User: The target is a type II toxin-antitoxin system HicB family antitoxin from Oscillatoriales.

Target sequence: MVQGDRDIMLTYKGYTGNIEVDTDSRMFHGSVLDVKDVIAYHGSSYEELEQDFRGAIDDYLEYCRELGETLDKSLF

Starting nanobody: QVQLQESGGGLVQPGGSLRLSCAASGDVRRIYLVGWYRQSPGKQRELVATIRRSGSKNHVYSVKGRFTISRENAKNAWYLQMNSLKPEDTGVYYCHANALGAGDSWGQGTQVTVSS

Co-folded model of the target and the binder:
């Protein structure tokens, strides 16, 4: 389900992500914007998509801390 | 800096099973997302399933209940268990990985053919 407005966004902990619908896979999906690494998320519903978006960011941030990495967040 | 090698493809009858394997080498400790994709003749490559470093999994609608992605940490390996295969599952299956600071990597692909 694409509304034709690419400015509908998810936000969490200062990150922003897009929302797209893939009719072939019947899945909502997206990726975090303006970040060097790919942080992708998926869901069969908007609620699942939002939960996966938040989980993806939390997992990525924890992983970065474990490796001693600093995220390059170009939104600033 | 991450190399991926798929295996386990083949010819199978409808209703059959296959297990695809993806072995990673290089800077594997930085991998945070692995996925399986497939490409049927004349179509674009499409997502099948993903697994995060945390173990969280996603499967596309057409394979839910039939395919399962999994990981074996000790071997730096990921798997796609494919059950109840259908002719429409035919295609080249690719392993894909995202690694922190290294971008994405793709394997060479393994052919899966479901035909009677």
């Amino acid at each position: 389900m694409v509304q034709g407005d690419r400015d509908i966004m998810l936000t969490y902990k200062g990150y922003t992500g897009n929302i797209e619908v893939d009719t072939d896979s019947r899945m909502f999906h997206g990726s975090v914007l303006d970040v060097k690494d790919v942080i992708a998320y998926h869901g069969s519903s908007y609620e699942e998509l939002e939960q996966d978006f938040r989980g993806a960011i939390d997992d990525y941030l924890e992983y970065c801390r474990e490796l001693g990495e600093t995220l390059d967040k170009s939104l600033f | 800096q991450v190399q991926l090698q798929e295996s386990g493809g083949g010819l199978v009858q409808p209703g059959g099973s296959l297990r695809l394997s993806c072995a990673a080498s290089g800077d594997v400790r930085r991998i945070y997302l692995v996925g399986w994709y497939r490409q049927s003749p004349g179509k674009q490559r499409e997502l099948v399933a993903t697994i995060r470093r945390s173990g969280s999994k996603n499967h596309v609608y057409s394979v839910k209940g039939r395919f399962t992605i999994s990981r074996e940490n000790a071997k730096n390996a990921w798997y796609l268990q494919m059950n109840s295969l259908k002719p429409e599952d035919t295609g080249v299956y690719y392993c894909h990985a995202n690694a922190l600071g290294a971008g994405d990597s793709w394997g060479q692909g393994t052919q899966v053919t479901v035909s009677s």

Model: All structures and binding effects discussed here are computed, not measured.

User: Numbering each chain sequentially, what does Tyr32→Trp/Arg52→Lys/Leu100→Gly do in the nanobody?

Model: It is expected to reduce affinity. Originally, Tyr32 and Leu100 both lie against target Tyr60 and Tyr63, while Arg52 forms a salt bridge with target Asp52. The mutant cannot be placed reliably, so no single substitution takes the blame.

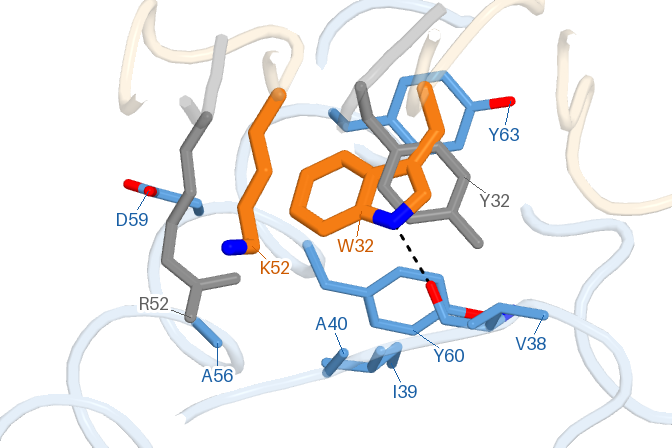
Tyr32→Trp/Arg52→Lys near target Val38, Ala56 and Tyr63, with old side chains gray, new ones orange and target residues blue. Each close-up shows one of several predicted models, with close polar atoms joined by dashes; the description keeps to bonds found in a majority of the models.

User: And Tyr32→Leu/Asn58→Gly/His59→Asn?

Model: Predicted affinity falls, and the binding geometry is uncertain. Leucine cannot supply Tyr32's side-chain hydrogen bond to the target Val38 backbone, and glycine removes the side chain beside target His42 and Asp52. Either loss could matter; His59 only grazes target Met27.

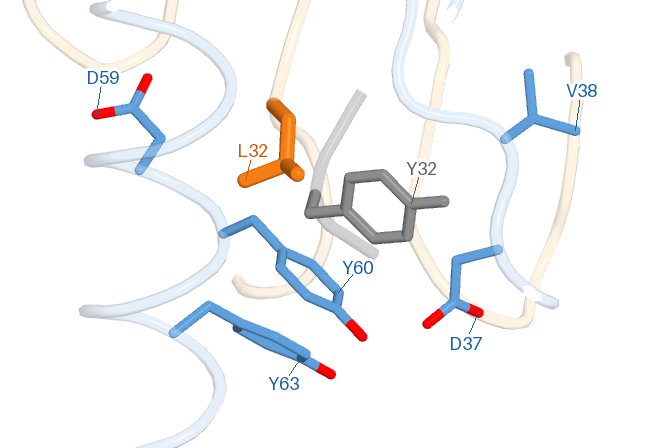
Tyr32→Leu beside target Val38, Tyr60 and Tyr63.

User: What about Leu100→Arg alone?

Model: The predicted effect is about neutral. This CDR3 arginine forms salt bridges with target Asp37 and Glu69 and hydrogen-bonds to Tyr60. Lost packing on that ring and a lost backbone bond from binder Ile31 to target Tyr63 may offset the gains. The starting nanobody remains the working design.

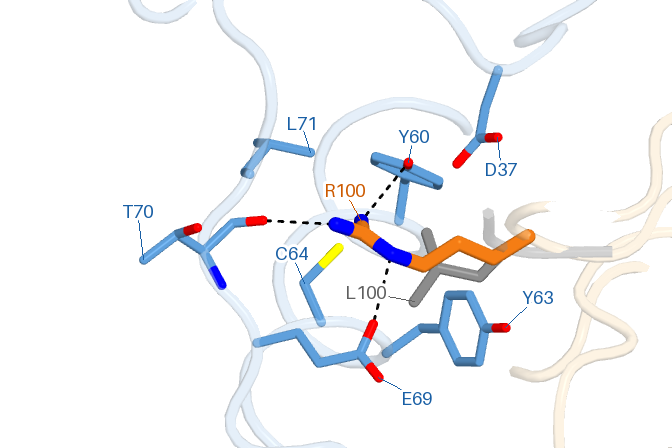
Leu100→Arg among target Asp37, Tyr60 and Glu69.

User: How does Arg29→Tyr/Arg30→His/Leu100→Glu fare?

Model: It is inferior by the score, with no dependable structure. It removes the arginine at 30 that pairs with target Glu69 and adds a negative charge near that same acid, plausibly trading attraction for repulsion.

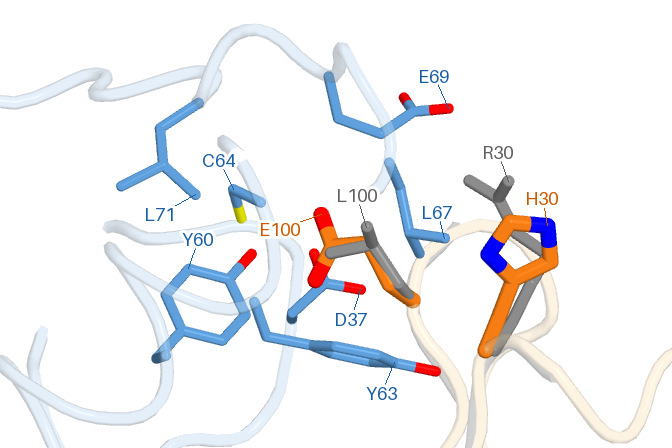
Leu100→Glu/Arg30→His overlaid on the earlier design's pose, near target Asp37, Tyr63 and Glu69.

User: What happens with Arg53→His/Leu100→Ile/Gly101→Arg?

Model: Predicted affinity rises, and this becomes the working design. His53 stays against target Tyr63 but gives up the salt bridge to Glu66. Ile100 nestles against target Tyr63, Cys64 and now Leu67. Arg101 adds salt bridges to target Asp37 and Glu69, plus hydrogen bonds to Tyr60 and the Thr70 backbone. CDR3 may benefit from reaching those acids while keeping position 100 hydrophobic, though the contributions are not separated.

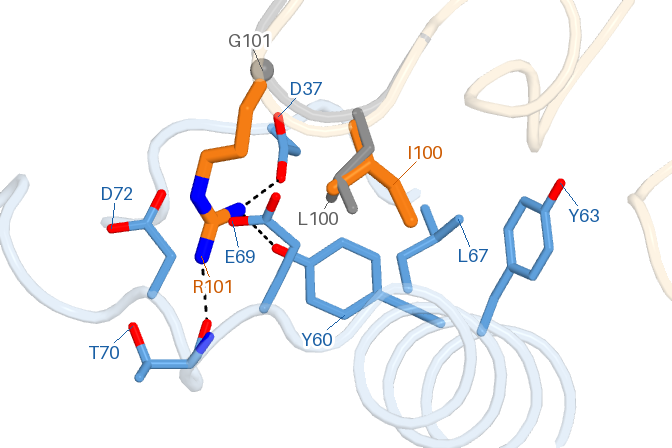
Leu100→Ile/Gly101→Arg with target Asp37, Tyr63, Leu67 and Glu69.

User: From there, Ile31→Thr/Thr50→Ile/Arg52→Tyr?

Model: The predicted effect is strongly negative, and the new contacts are unresolved. Tyrosine cannot replace Arg52's salt bridge to target Asp52, and isoleucine might crowd target His42, which Thr50 touches.

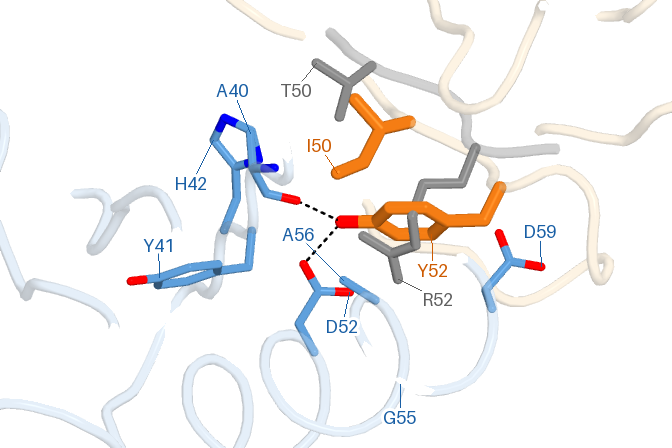
Arg52→Tyr/Thr50→Ile near target His42, Asp52 and Asp59.

User: And Arg52→Met/Ser56→Ile/Arg101→Thr?

Model: This is expected to reduce affinity greatly. No trustworthy complex emerges, but both replaced arginines pair with target acids in the working design, so lost charge is a likely cause.

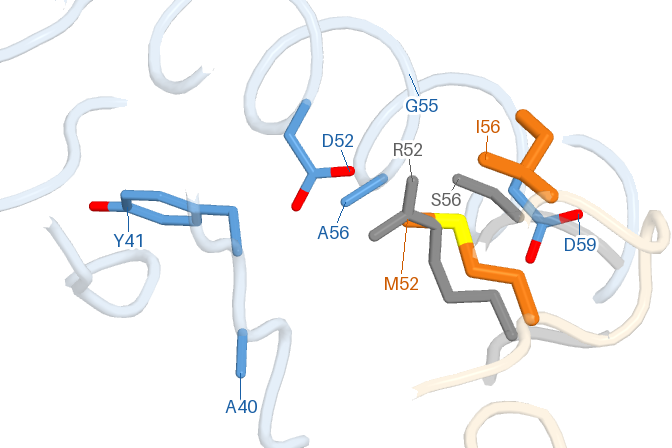
Arg52→Met/Ser56→Ile beside target Asp52, Ala56 and Asp59.

User: What of Arg30→Leu/Ile100→Pro/Arg101→Gly?

Model: Predicted affinity falls sharply, leaving the nanobody's placement unclear. Both arginines that pair with target Glu69 disappear, and proline may distort CDR3 where it meets the target helix.

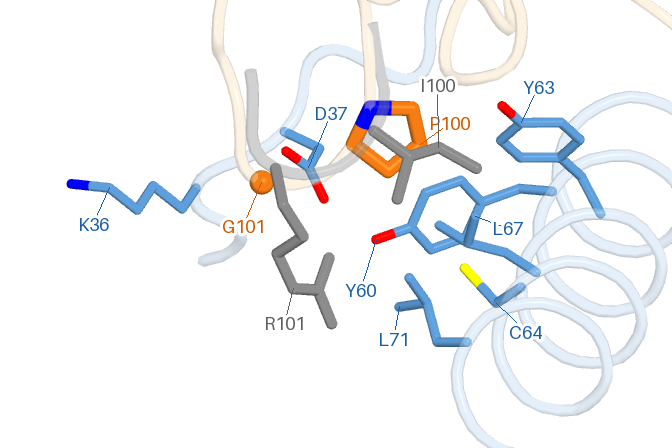
Ile100→Pro/Arg101→Gly near target Asp37, Tyr63 and Leu67.

User: What does Thr50→Val do?

Model: Predicted affinity is essentially unchanged, so Thr50 stays. The similarly shaped valine also rests against target His42, suggesting that the hydroxyl contributes little here.

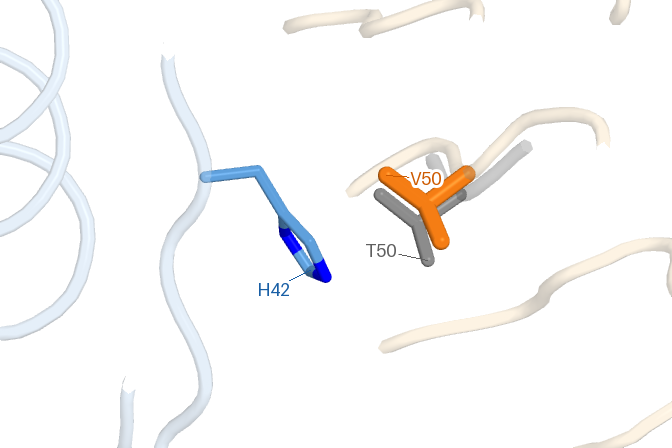
Thr50→Val beside target His42.

User: How about His53→Met/Asn58→Leu/Ile100→Asn?

Model: The mutant is far inferior by the score and has no settled pose. Leucine cannot reproduce Asn58's hydrogen bond to target Asp52, and polar asparagine probably suits the target's Tyr63, Cys64 and Leu67 patch poorly.

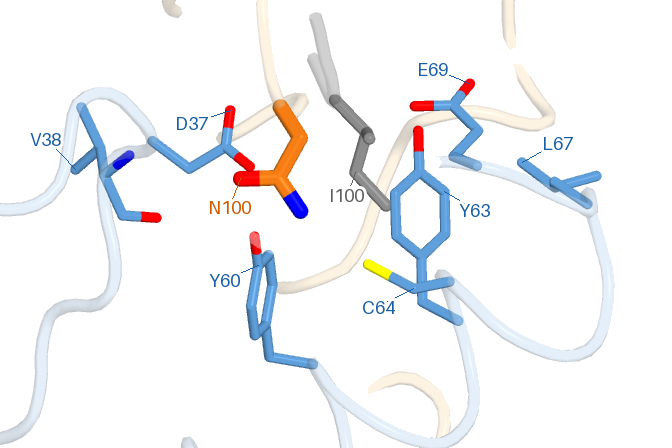
Ile100→Asn among target Tyr63, Cys64 and Leu67.

User: And Arg29→Asn?

Model: It scores about level and is not kept. This CDR1 position hydrogen-bonds to target Tyr63 through its backbone, which asparagine does too.

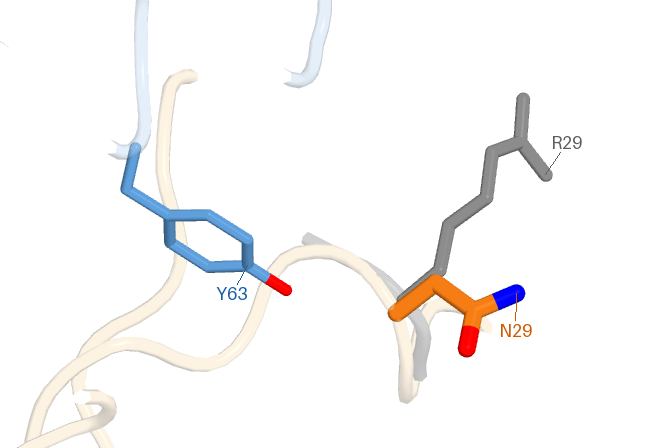
Arg29→Asn beside target Tyr63.

User: What about Arg29→Lys?

Model: Predicted affinity barely moves, and Arg29 stays. The same backbone bond persists, so keeping or removing the charge here seems to matter little.

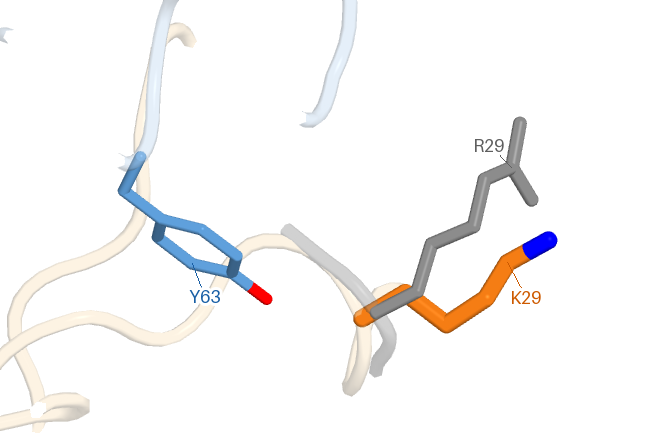
Arg29→Lys next to target Tyr63.

User: What follows from His53→Asn/Ile100→Met/Arg101→Glu?

Model: A large fall in affinity is predicted. With no reliable pose the cause is uncertain, but glutamate at 101 could repel target Asp37 and Glu69, and the other substitutions alter side chains resting on target Tyr63.

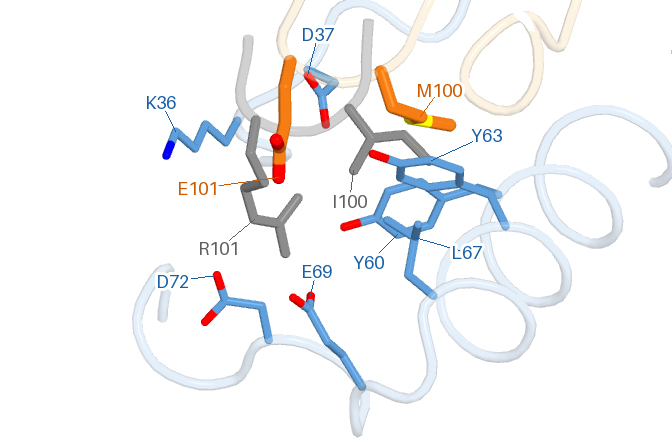
Ile100→Met/Arg101→Glu near target Asp37, Tyr63 and Glu69.

User: And Arg52→Asn by itself?

Model: The predicted effect is strongly negative. Asparagine still touches target Asp59 but loses the salt bridge to target Asp52 and the packing against Ala56. This single substitution suggests that CDR2 needs arginine's reach, its charge or both.

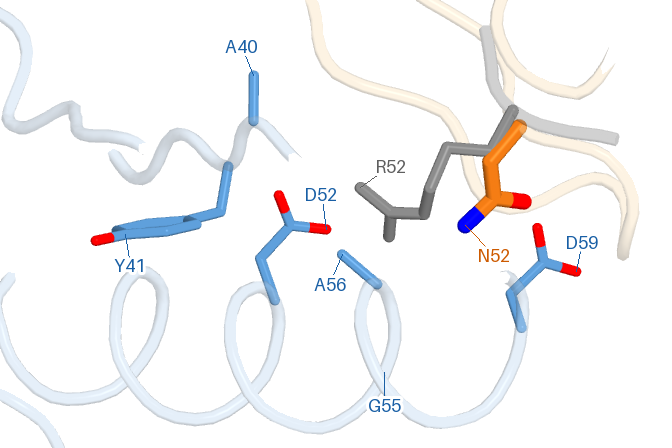
Arg52→Asn facing target Asp52, Ala56 and Asp59.

User: How does Arg29→Ile fare?

Model: It is expected to enhance affinity and joins the working design. Isoleucine keeps the backbone bond to target Tyr63 and adds hydrophobic contact with Leu67, which arginine, asparagine and lysine lack. That probably helps, though contacts shift elsewhere too: binder Thr50 gains a hydrogen bond to target His42, binder Lys64 pairs with target Glu48, and binder Arg101 loses its salt bridge to target Asp37.

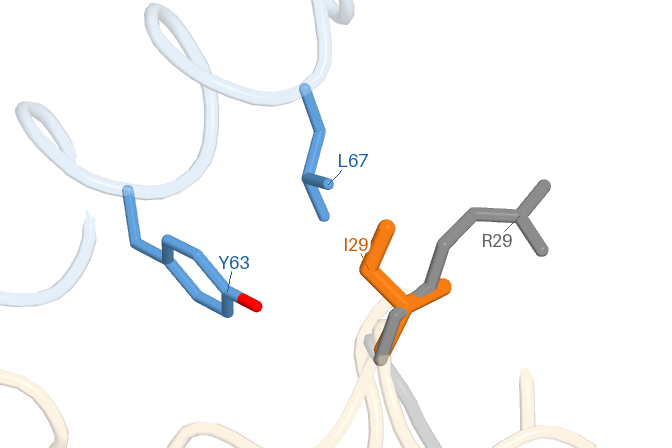
Arg29→Ile with target Tyr63 and Leu67.

User: What about Ser56→Lys/Lys57→Thr/Asp104→Glu?

Model: The mutant is superior by the score, and all three substitutions carry forward. Lys56 forms a salt bridge with target Asp52, where serine has no lasting contact. Binder Arg52 gains a salt bridge to target Asp59, which binder Ser54 now touches, although some hydrogen bonds to target Ala40 and His42 disappear. Positions 57 and 104 make no steady contact before or after, so Lys56 is a plausible but unproven source of the gain.

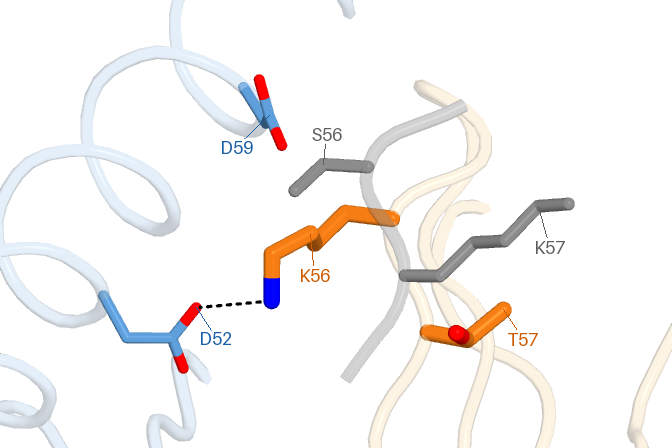
Ser56→Lys/Lys57→Thr with target Asp52 and Asp59.

User: And Ile31→Asp/Leu33→Gly/Ile100→Thr?

Model: Predicted affinity falls steeply, with no convincing bound arrangement. Threonine offers less hydrophobic surface to target Tyr63, Cys64 and Leu67. Ile31 and Leu33 only brush the target, but replacing them might unsettle CDR1.

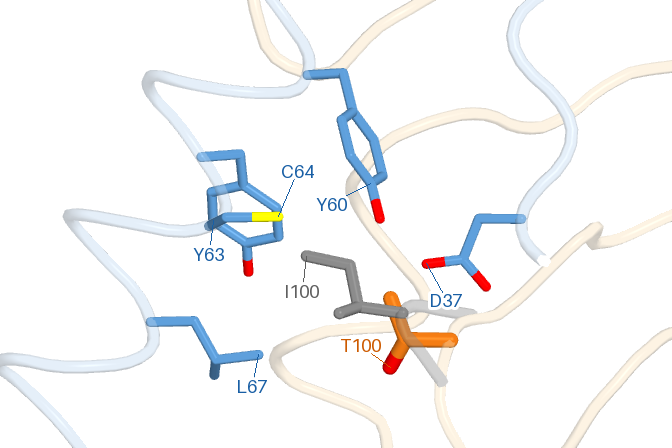
Ile100→Thr overlaid on the earlier design's pose, near target Tyr63, Cys64 and Leu67.

User: Which design is best overall?

Model: The one carrying Arg29→Ile/Arg53→His/Ser56→Lys/Lys57→Thr/Leu100→Ile/Gly101→Arg/Asp104→Glu. It is far superior to the start by the score, and its interface is confidently predicted.

Its sequence: QVQLQESGGGLVQPGGSLRLSCAASGDVIRIYLVGWYRQSPGKQRELVATIRHSGKTNHVYSVKGRFTISRENAKNAWYLQMNSLKPEDTGVYYCHANAIRAGESWGQGTQVTVSS

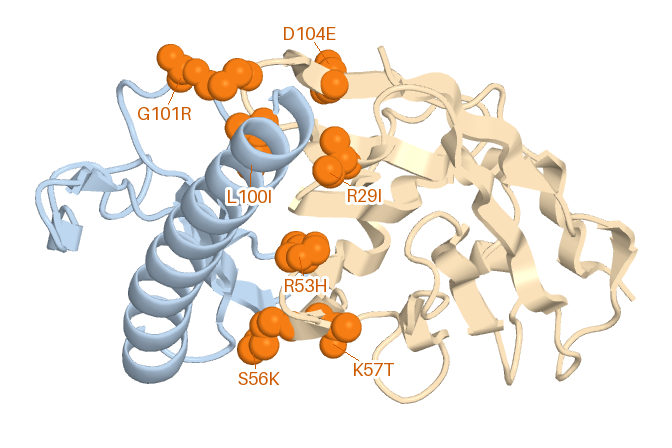
The whole final complex, with the target pale blue, the binder pale orange and side chains that differ from the start as orange spheres.

User: What does this target want from a binder?

Model: The predictions favor hydrophobic and aromatic side chains around target Tyr63 and Leu67, supplied by binder Ile29, Tyr32, His53 and Ile100. They also favor long, positive side chains facing target Asp52 and Asp59, most clearly binder Arg52 and possibly Lys56. Binder Leu47 and Asn58 cover target His42, while binder Tyr32 and Asn98 meet target Val38. Arginine at binder position 101 looks useful, although it never changes alone and its only clear final contact is a backbone bond to target Asp37.

The predictions argue against replacing binder Arg52. More tentatively, since the evidence comes from combined substitutions, they disfavor replacing Tyr32, placing acids at 100 or 101, or putting glycine, proline or a small polar residue at 100.